# Tuning an antibody Fv against a Telluria ATPase-domain protein

The starting design was an antibody Fv sitting on a mostly helical face of a histidine kinase/HSP90-like ATPase domain-containing protein from the Telluria group.

Target: MKDRETDLIIQLASNLVNAIRKLEPQFESAFYRFFVEDYQLESCSSYTVPGDVFIVSALDQDEFFVSMNDICLELMQEMEKSPGLLLITVHKNFDYKIEFEYENMNKWNISLLDGGIGIPTE

Starting Fv: VH: QVQLQQSGAELAKPGASVNLSCKASGYTDGVYAMHWVKQRPGQGLEWIGYIVEQFGFPSYNQQFKDKATLTADKSSSTAYMQLSRLTYEDSSVYYCARDSFPYYDDDDDDVVWGTGTTVTVSS VL: DVLMTQIPLSLPVSLGDQASISCRSSQNPRYSSGNTYLEWYLQKPGQSPKLLIYKASNRYSGVPDRFSGSGSGTDFTLKISRVEAEDLGVYYCFQNYRSKNTFGSGTKLEIK

Backbone model:
């Protein structure tokens, strides 16, 4: 992985940890799902605590989503991939994982609607 | 309130290396960037790079990538900068500065500067 | 590499004057969101720099409202509506863009 891409991934993980810790200092895992196609984007975020899951409010946390989307767009441009989907996962111990999907754009849905469990799904 | 304590003045000969440290007191559990900045006597500020302390990942100004090495010890809340192959042009005050990585928000005072460490390179 | 050019290099003023300091970036530091992570710092003699303005136009906590930042594209301005003695020193713009962080050359605000 190129140094620039690694720097952007660390920015994403750092921003996600910081934003979620302000909402819930005792979170276990946090997720950010980002989709881009032709300069249209969709994003969603959630976090877990023991026994529960919370969707991050885009209305209340607009600066977080704006900042994350800027970094996600830059990363996807560096990788020269569109349309594309990414998922970043962080844990309270600072472990992180980033995953990319370019074929199934329905992957990793984060929703509590229609029987959703609020964490990324296949 | 976070305060940054920088290591003491360094006197070194050309060709040597020095190690500078920057310790944060009043640590919080967030992820922060520790920046390093050079200022030669009577000159402006030059950004050297930063390290994300919790991940131990540095990013450098290209002009300094062969001069400076940034590391961190998160257990002691201390960031380090090694300056290698010193020349007279490396004689400067070196500041550390800590901010909320990667972007500011309005909720906290996230920007803190150290008082600087003077490095003097002399024969 | 990104260059940040400040004008003027030295700005002599009388107390109570309005002051205007310009900073030009060699490339547009605006993210697709519209955000520009451009900052203004003041360094007084013998002190560390202090943050005044972030995101081009937002005053940092505790900064008097006589300081205002503006700009777009590649051109940014710091204004001081009524210069006070405590405002004297060297002003730097600073750009954070795609991890290519750069200080401007500095503008010395001094009594004429």
């Amino acid at each position: 992985m190129k140094d620039r891409e690694t720097d952007l991934i660390i920015q994403l993980a750092s921003n996600l940890v910081n934003a979620i810790r302000k909402l819930e200092p005792q979170f276990e895992s946090a997720f950010y799902r980002f989709f881009v196609e032709d300069y249209q984007l969709e994003s969603c975020s959630s976090y877990t605590v023991p026994g529960d899951v919370f969707i991050v409010s885009a209305l209340d946390q607009d600066e977080f989503f704006v900042s994350m989307n800027d970094i996600c767009l830059e990363l996807m441009q560096e990788m020269e991939k569109s349309p594309g989907l990414l998922l970043i996962t962080v844990h309270k111990n600072f472990d992180y994982k980033i995953e990319f999907e370019y074929e199934n754009m329905n992957k990793w849905n984060i929703s509590l609607l229609d029987g959703g469990i609020g964490i990324p799904t296949e | 309130q976070v305060q940054l304590q920088q290591s003491g003045a360094e006197l070194a000969k050309p060709g040597a290396s020095v190690n500078l440290s920057c310790k944060a007191s009043g640590y919080t559990d967030g992820v922060y960037a520790m920046h390093w900045v050079k200022q030669r006597p009577g000159q402006g500020l030059e950004w050297i790079g930063y390290i994300v302390e919790q991940f131990g990942f540095p990013s450098y100004n290209q002009q300094f990538k062969d001069k400076a090495t940034l590391t961190a010890d998160k257990s002691s809340s201390t960031a380090y900068m090694q300056l290698s192959r010193l020349t007279y042009e490396d004689s400067s005050v070196y500041y550390c500065a800590r901010d909320s990585f990667p972007y500011y928000d309005d909720d906290d005072d996230d920007v803190v500067w150290g008082t600087g460490t003077t490095v003097t390179v002399s024969s | 590499d990104v260059l940040m050019t400040q004008i003027p290099l030295s700005l002599p003023v009388s107390l109570g004057d309005q002051a205007s300091i310009s900073c030009r970036s060699s490339q547009n530091p605006r993210y697709s969101s519209g955000n520009t992570y451009l900052e203004w710092y003041l360094q007084k003699p013998g002190q560390s720099p202090k943050l005044l303005i972030y995101k081009a136009s937002n005053r940092y906590s505790g900064v008097p409202d006589r300081f205002s930042g503006s700009g777009s594209g590649t051109d940014f301005t710091l204004k001081i509506s009524r210069v006070e003695a405590e405002d004297l020193g060297v002003y730097y713009c600073f750009q954070n863009y795609r991890s290519k962080n750069t200080f401007g050359s500095g503008t010395k605000l001094e009594i004429k």

Every structure here was modelled, and every verdict on binding is a prediction from those models, not a measurement. Numbering is sequential along each chain. Binder residues are marked VH or VL, and unmarked residues are the target's.

VH Val31, Phe55 and Phe57 covered a patch running from Thr6 to Val17 along one helix and across to the strand residues Phe94 and Tyr96. Around it, VH Tyr50 and VL Ser99 hydrogen-bonded to Asp7, while salt bridges reached Arg21, Lys22, Glu63 and Glu74.

## Step 1: VH G30D + F55M + S59K

VH Phe55 packed against Ile10, Ala13, Ser14, Phe94 and Tyr96. VH Gly30 grazed Asn18 and Arg21, and VH Ser59 grazed Asp7. The mutations left the Fv a much weaker predicted binder, with no reliable pose. Flexible methionine may have been a poor substitute for a broad ring.

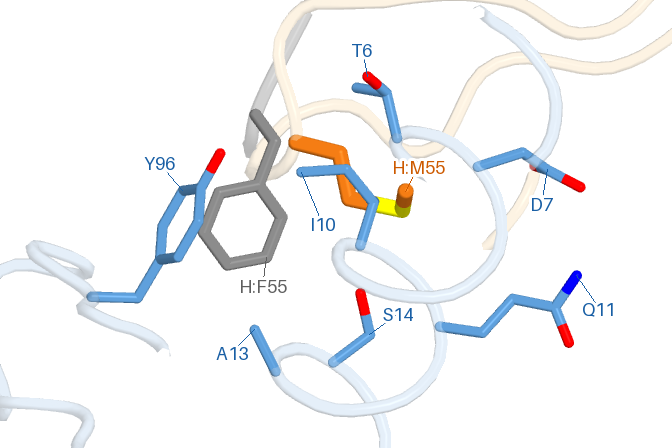
VH F55M overlaid on the parent's pose near Ile10 and Tyr96, with the old side chain gray, the new one orange and target residues blue. Throughout, dashed lines are the polar contacts of just the one model drawn; the text goes by what most predictions agree on, which may be fewer bonds.

## Step 2: VH S59I + VL Y37L + S99A

VL Ser99 hydrogen-bonded to Asp7 and Gln11, VH Ser59 skimmed Asp7, and VL Tyr37 skimmed Ser67 and Asp70. Scoring suggested poorer binding. VH Ile59 packed on Thr6 and Asp7, VL Leu37 lost contact, and VL Ala99 held Asp7 but not Gln11. Removing hydroxyls beside polar residues probably hurt.

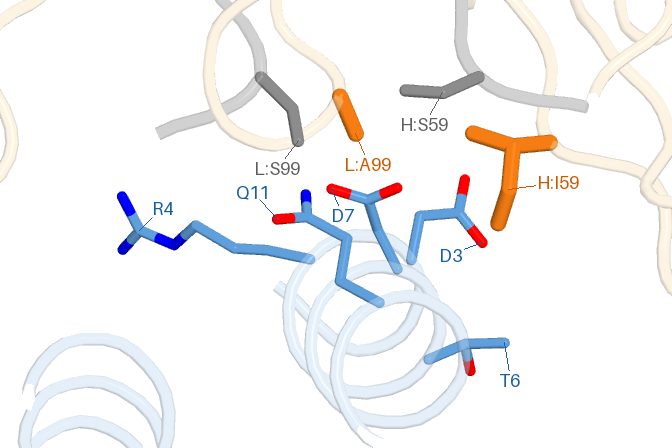
VL S99A and VH S59I near Thr6, Asp7 and Gln11.

## Step 3: VH F101L + VL Y31F

VH Phe101 lay against Gln11 and Ser14, and VL Tyr31 against Asp70. The variant looked like a worse binder than the parent. VL Phe31 kept its contact, but VH Leu101 reached only Gln11, and VL Ser99 lost its bond to Asp7. Thinner coverage of the helix may explain the drop.

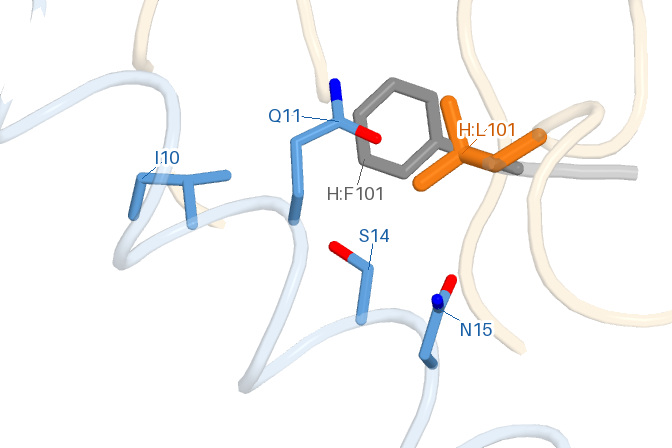
VH F101L near Gln11 and Ser14.

## Step 4: VH G30L + F55L + F57Y

VH Phe55 spanned helix and strand, VH Phe57 covered Thr6, Asp7 and Ile10, and VH Gly30 lay near Asn18. Predicted binding came out far weaker, and no dependable pose emerged. Altering both rings at once may have disrupted the hydrophobic center.

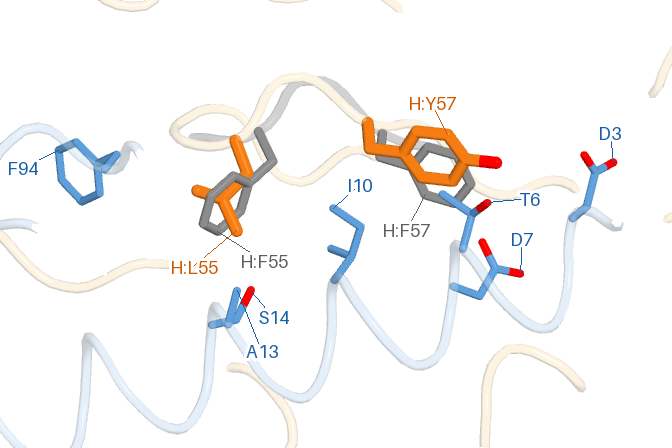
VH F55L and F57Y near Thr6, Ile10 and Phe94.

## Step 5: VH G30N + S59H + Y103L

All three old residues made only glancing contacts, VH Tyr103 with Asn15 and Ser67. Scoring pointed to much poorer binding. The model could not place the Fv with confidence, and such light contacts do not explain why.

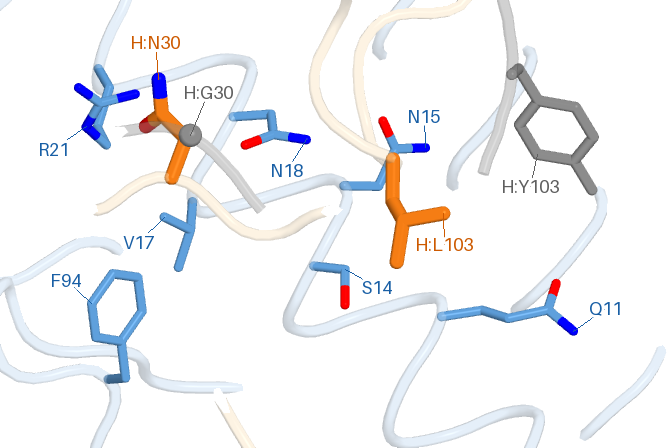
VH Y103L and G30N overlaid on the parent's pose near Asn15 and Asn18.

## Step 6: VH S100I + P102G + VL N101R

VH Ser100 brushed Asn18, VH Pro102 packed on Asn15, and VL Asn101 had no stable contact. This variant looked like a better binder and became the parent. VH Ile100 packed on Asn18, and although VH Gly102 only grazed Asn15, VH Tyr103 gained a backbone hydrogen bond there. VL Arg101 stayed unengaged. Glycine may have let CDR-H3 settle, though no mutation was tested alone.

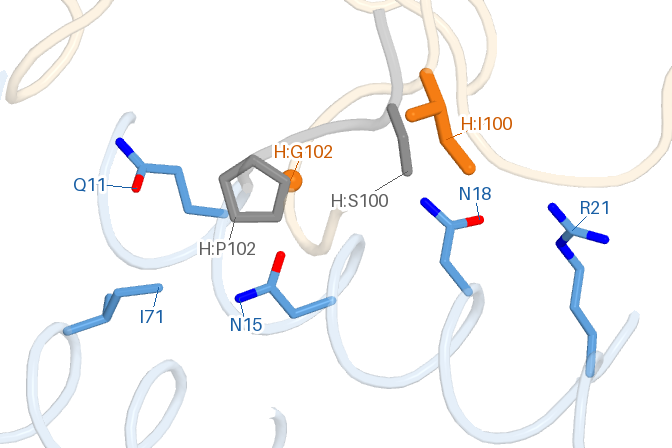
VH P102G and S100I near Asn15 and Asn18.

## Step 7: VH F101I + G102R + D107I

VH Phe101 now covered Ile10, Gln11 and Ser14, VH Gly102 lay near Asn15, and VH Asp107 paired with Lys22. The changes left a far weaker predicted binder without a trustworthy pose. Isoleucine cannot form that salt bridge, and arginine may have crowded the loop.

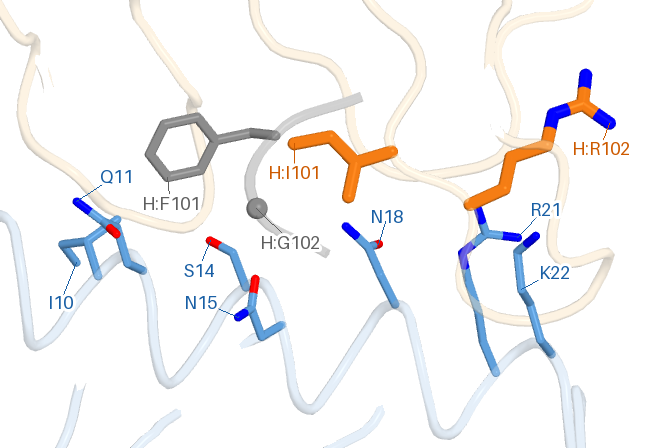
VH F101I and G102R overlaid on the parent's pose near Ser14 and Asn15.

## Step 8: VH V31L + Y103H + VL S99H

VH Val31 packed on Ser14, Val17, Asn18 and Phe94, and VH Tyr103 on Asn15, Ala19, Glu63 and Phe64. VL Ser99 bonded to Asp7 and Gln11. Scoring suggested much poorer binding, and the pose was unresolved. Three well-engaged side chains changed shape, so any could have been responsible.

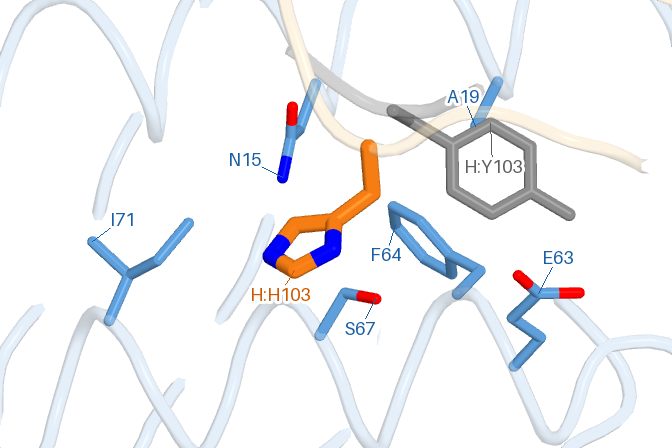
VH Y103H overlaid on the parent's pose near Asn15, Glu63 and Phe64.

## Step 9: VH G30I + VL Y31F

VH Gly30 grazed Asn18, Arg21 and Phe94, while VL Tyr31 had no lasting contact in this parent. The variant looked like a better binder, and both mutations were carried forward. VL Phe31 packed on Asp70 and Glu74, whereas VH Ile30 only brushed Asn18 and Arg21. The ring's packing may have helped, although the same mutation was part of the loss in step 3.

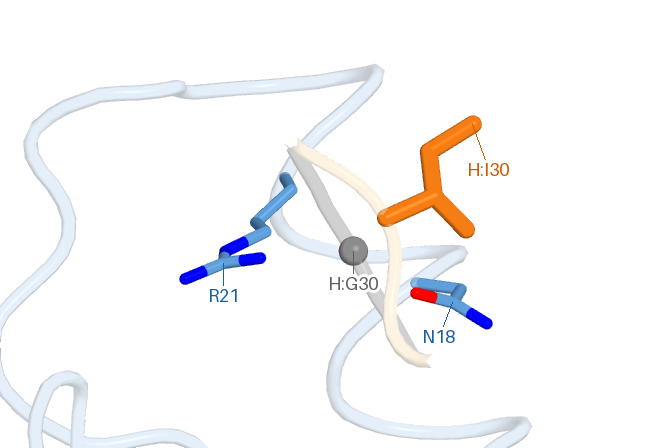
VH G30I near Asn18 and Arg21.

## Step 10: VH Y104R + D108G + VL S33N

VL Ser33 hydrogen-bonded to Asp70, VH Tyr104 skimmed Ser67, and VH Asp108 had no regular partner. The result was a much weaker predicted binder. Neither new VH residue engaged, VL Asn33 merely packed on Asp70, and VL Lys55 lost its salt bridge to Glu63. Serine's short hydroxyl probably suited Asp70 better.

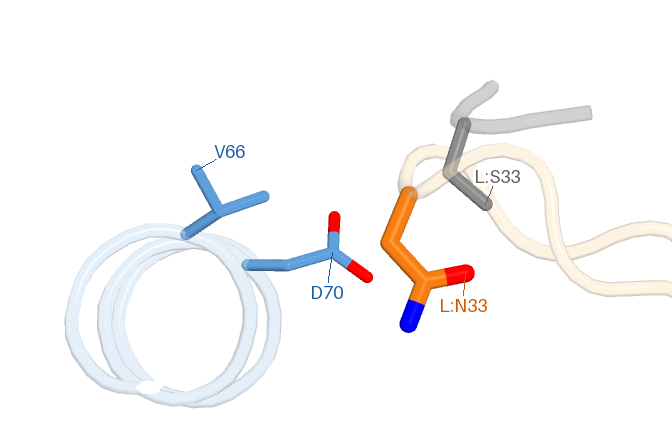
VL S33N near Val66 and Asp70, with the parent overlaid on the new pose.

## Step 11: VH F55V + D106W

VH Phe55 contacted Ala13, Ser14, Phe94 and Tyr96, and VH Asp106 grazed Glu63. Scoring indicated far poorer binding. VH Val55 reached only Ile10 and Phe94, and VH Trp106 found no partner. Valine was probably too small to fill the ring's place.

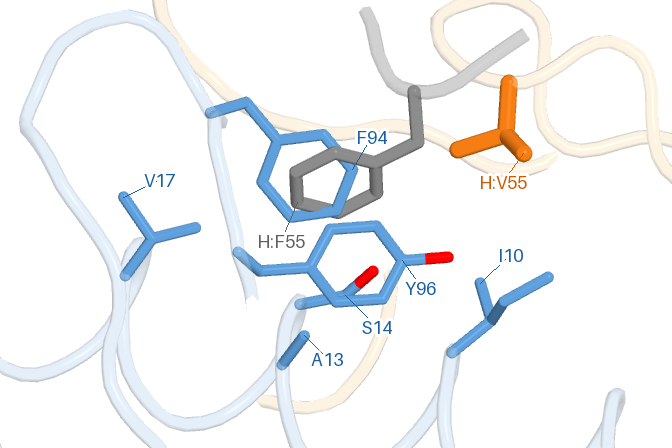
VH F55V near Ile10, Phe94 and Tyr96.

## Step 12: VH F57M + D105I + VL S99G

VH Phe57 packed on Ile10 and Tyr96, VH Asp105 skimmed Glu63, Phe64 and Ser67, and VL Ser99 touched Arg4 and bonded to Asp7. The variant looked much worse than the parent. VH Met57 kept only Ile10, VH Ile105 disengaged, and VL Gly99 lost the hydrogen bond. Losing a ring and a hydroxyl likely loosened the fit.

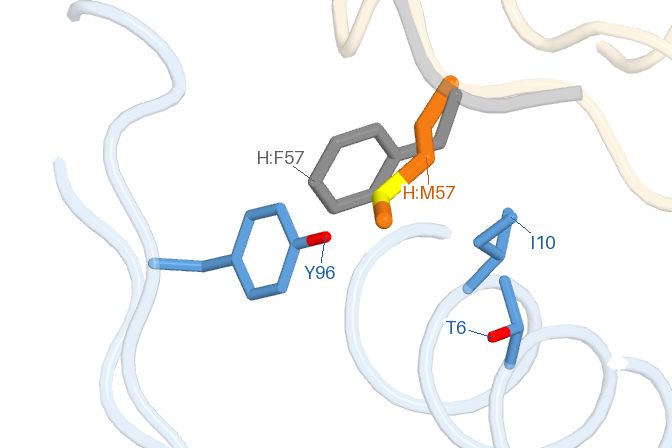
VH F57M near Ile10 and Tyr96.

## Step 13: VH V31Q + P58T

VH Val31 nestled against Ser14, Val17 and Phe94, while VH Pro58 brushed Thr6 and Ile10. The pair left predicted binding far weaker, with no convincing pose. Long, polar glutamine plausibly fitted badly on this largely nonpolar spot.

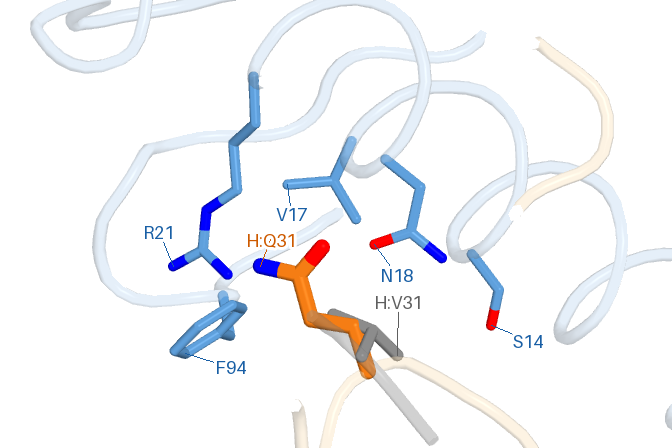
VH V31Q overlaid on the parent's pose near Val17 and Phe94.

## Step 14: VH V31Y + VL F31Y + S32K

VH Val31 occupied that same spot, VL Phe31 lay on Asp70 and Glu74, and VL Ser32 grazed Asp70 and Leu73. Scoring suggested poorer binding. Yet all three replacements made hydrogen bonds: VH Tyr31 to the Phe94 backbone, VL Tyr31 to Glu74, and VL Lys32 to the Tyr39 backbone. Packing lost between VH position 31 and Ser14, and between VH Phe55 and Phe94, may have outweighed them.

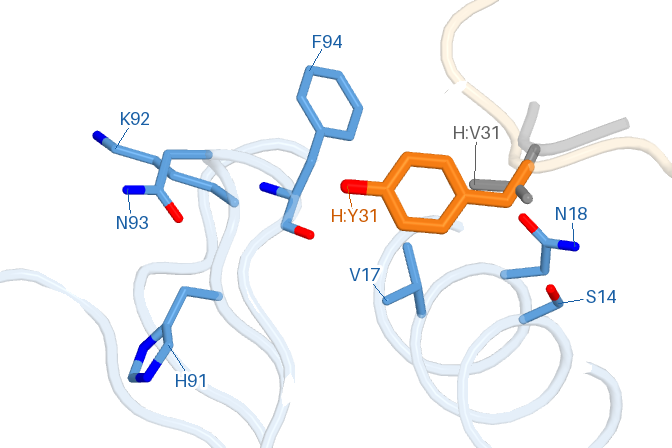
VH V31Y near Ser14, Val17 and Phe94.

## Step 15: VH Y50N + F55P + S59N

VH Tyr50 bonded to Asp7 and Gln11 and packed on Ile10, VH Phe55 filled the central patch, and VH Ser59 touched Asp7. The variant looked like a far worse binder and had no credible pose. Asparagine probably lacked tyrosine's reach, and proline could have distorted CDR-H2.

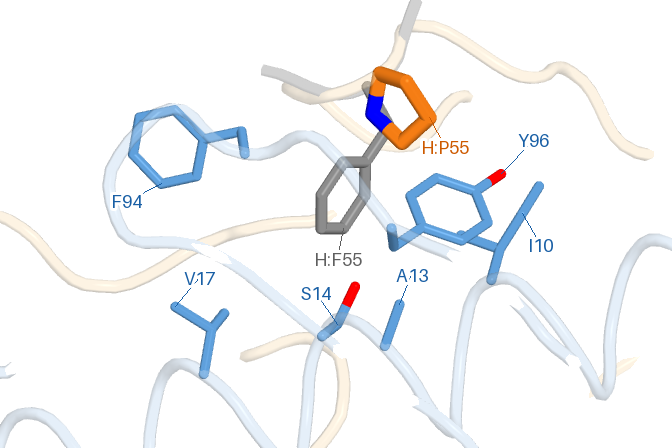
VH F55P overlaid on the parent's pose near Ala13, Phe94 and Tyr96.

## Step 16: VH Y50R + F55A + Y104W

VH Tyr50 held Asp7 and Gln11, VH Phe55 reached Phe94 and Tyr96, and VH Tyr104 skimmed Ser67. These mutations left a much weaker predicted binder. VH Arg50 formed a salt bridge with Asp7, but VH Ala55 touched only Ile10 and VH Trp104 made no stable contact. The new charge pair apparently could not offset the lost aromatic packing.

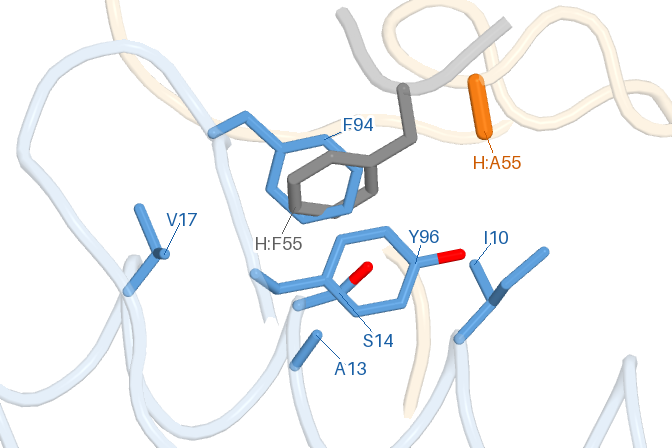
VH F55A near Ile10, Phe94 and Tyr96.

## Step 17: VH I30L + P58T + F101L

VH Ile30 grazed Asn18 and Arg21, VH Pro58 grazed Thr6 and Ile10, and VH Phe101 no longer had a steady partner. Scoring suggested better binding, and the mutations were kept. The pose shifted, with VH Leu30 packing on Asn18, Arg21 and Lys22. VH Leu101 packed on Ser14 and made a backbone hydrogen bond to Asn18, while VH Thr58 stayed clear. All three substitutions had appeared in losing variants, so their value probably depended on the surrounding sequence.

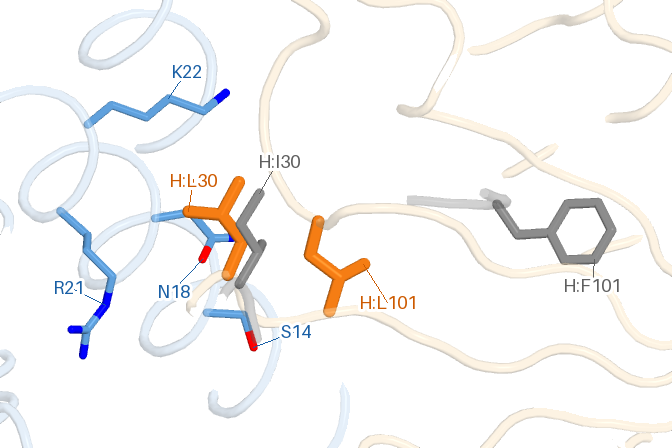
VH I30L and F101L near Ser14, Asn18, Arg21 and Lys22.

## What this target wants

The best design came from step 17, with a confidently modelled interface and far better predicted binding than the start. It carried VH G30L + P58T + S100I + F101L + P102G and VL Y31F + N101R.

Final Fv: VH: QVQLQQSGAELAKPGASVNLSCKASGYTDLVYAMHWVKQRPGQGLEWIGYIVEQFGFTSYNQQFKDKATLTADKSSSTAYMQLSRLTYEDSSVYYCARDILGYYDDDDDDVVWGTGTTVTVSS VL: DVLMTQIPLSLPVSLGDQASISCRSSQNPRFSSGNTYLEWYLQKPGQSPKLLIYKASNRYSGVPDRFSGSGSGTDFTLKISRVEAEDLGVYYCFQNYRSKRTFGSGTKLEIK

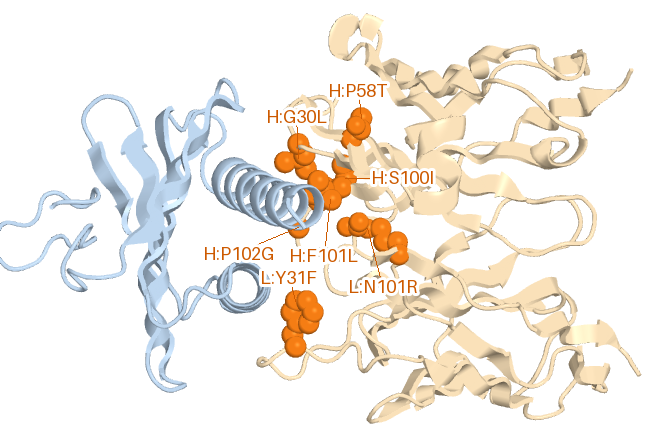
The final complex, with the target pale blue, the binder pale orange and side chains that differ from the start as orange spheres.

The predictions favor an aromatic center, with VH Phe55 spanning Ile10, Ala13, Ser14, Phe94 and Tyr96, and VH Phe57 beside it. Compact, nonpolar VH Val31 suits Val17 and Phe94. Along the helix from Ser14 to Lys22, they favor aliphatic residues at VH 30, 100 and 101, with flexible VH Gly102 next door and VH Tyr103 packing on Glu63 and Phe64.

The acidic rim calls for hydrogen-bond donors. In the final model, VH Tyr50 bonded to Asp7, which VL Arg101 now also reached with a salt bridge. VL Ser33, Asn35 and Tyr37 bonded to Asp70, with VL Phe31 packed alongside. On the basic side, VH Asp105 paired with Lys22.

Because mutations always came in groups, individual credit is uncertain. Still, the predictions argue against removing the rings at VH 50, 55 and 57, enlarging VH Val31, replacing VL Ser99, or trading central packing for extra polar bonds.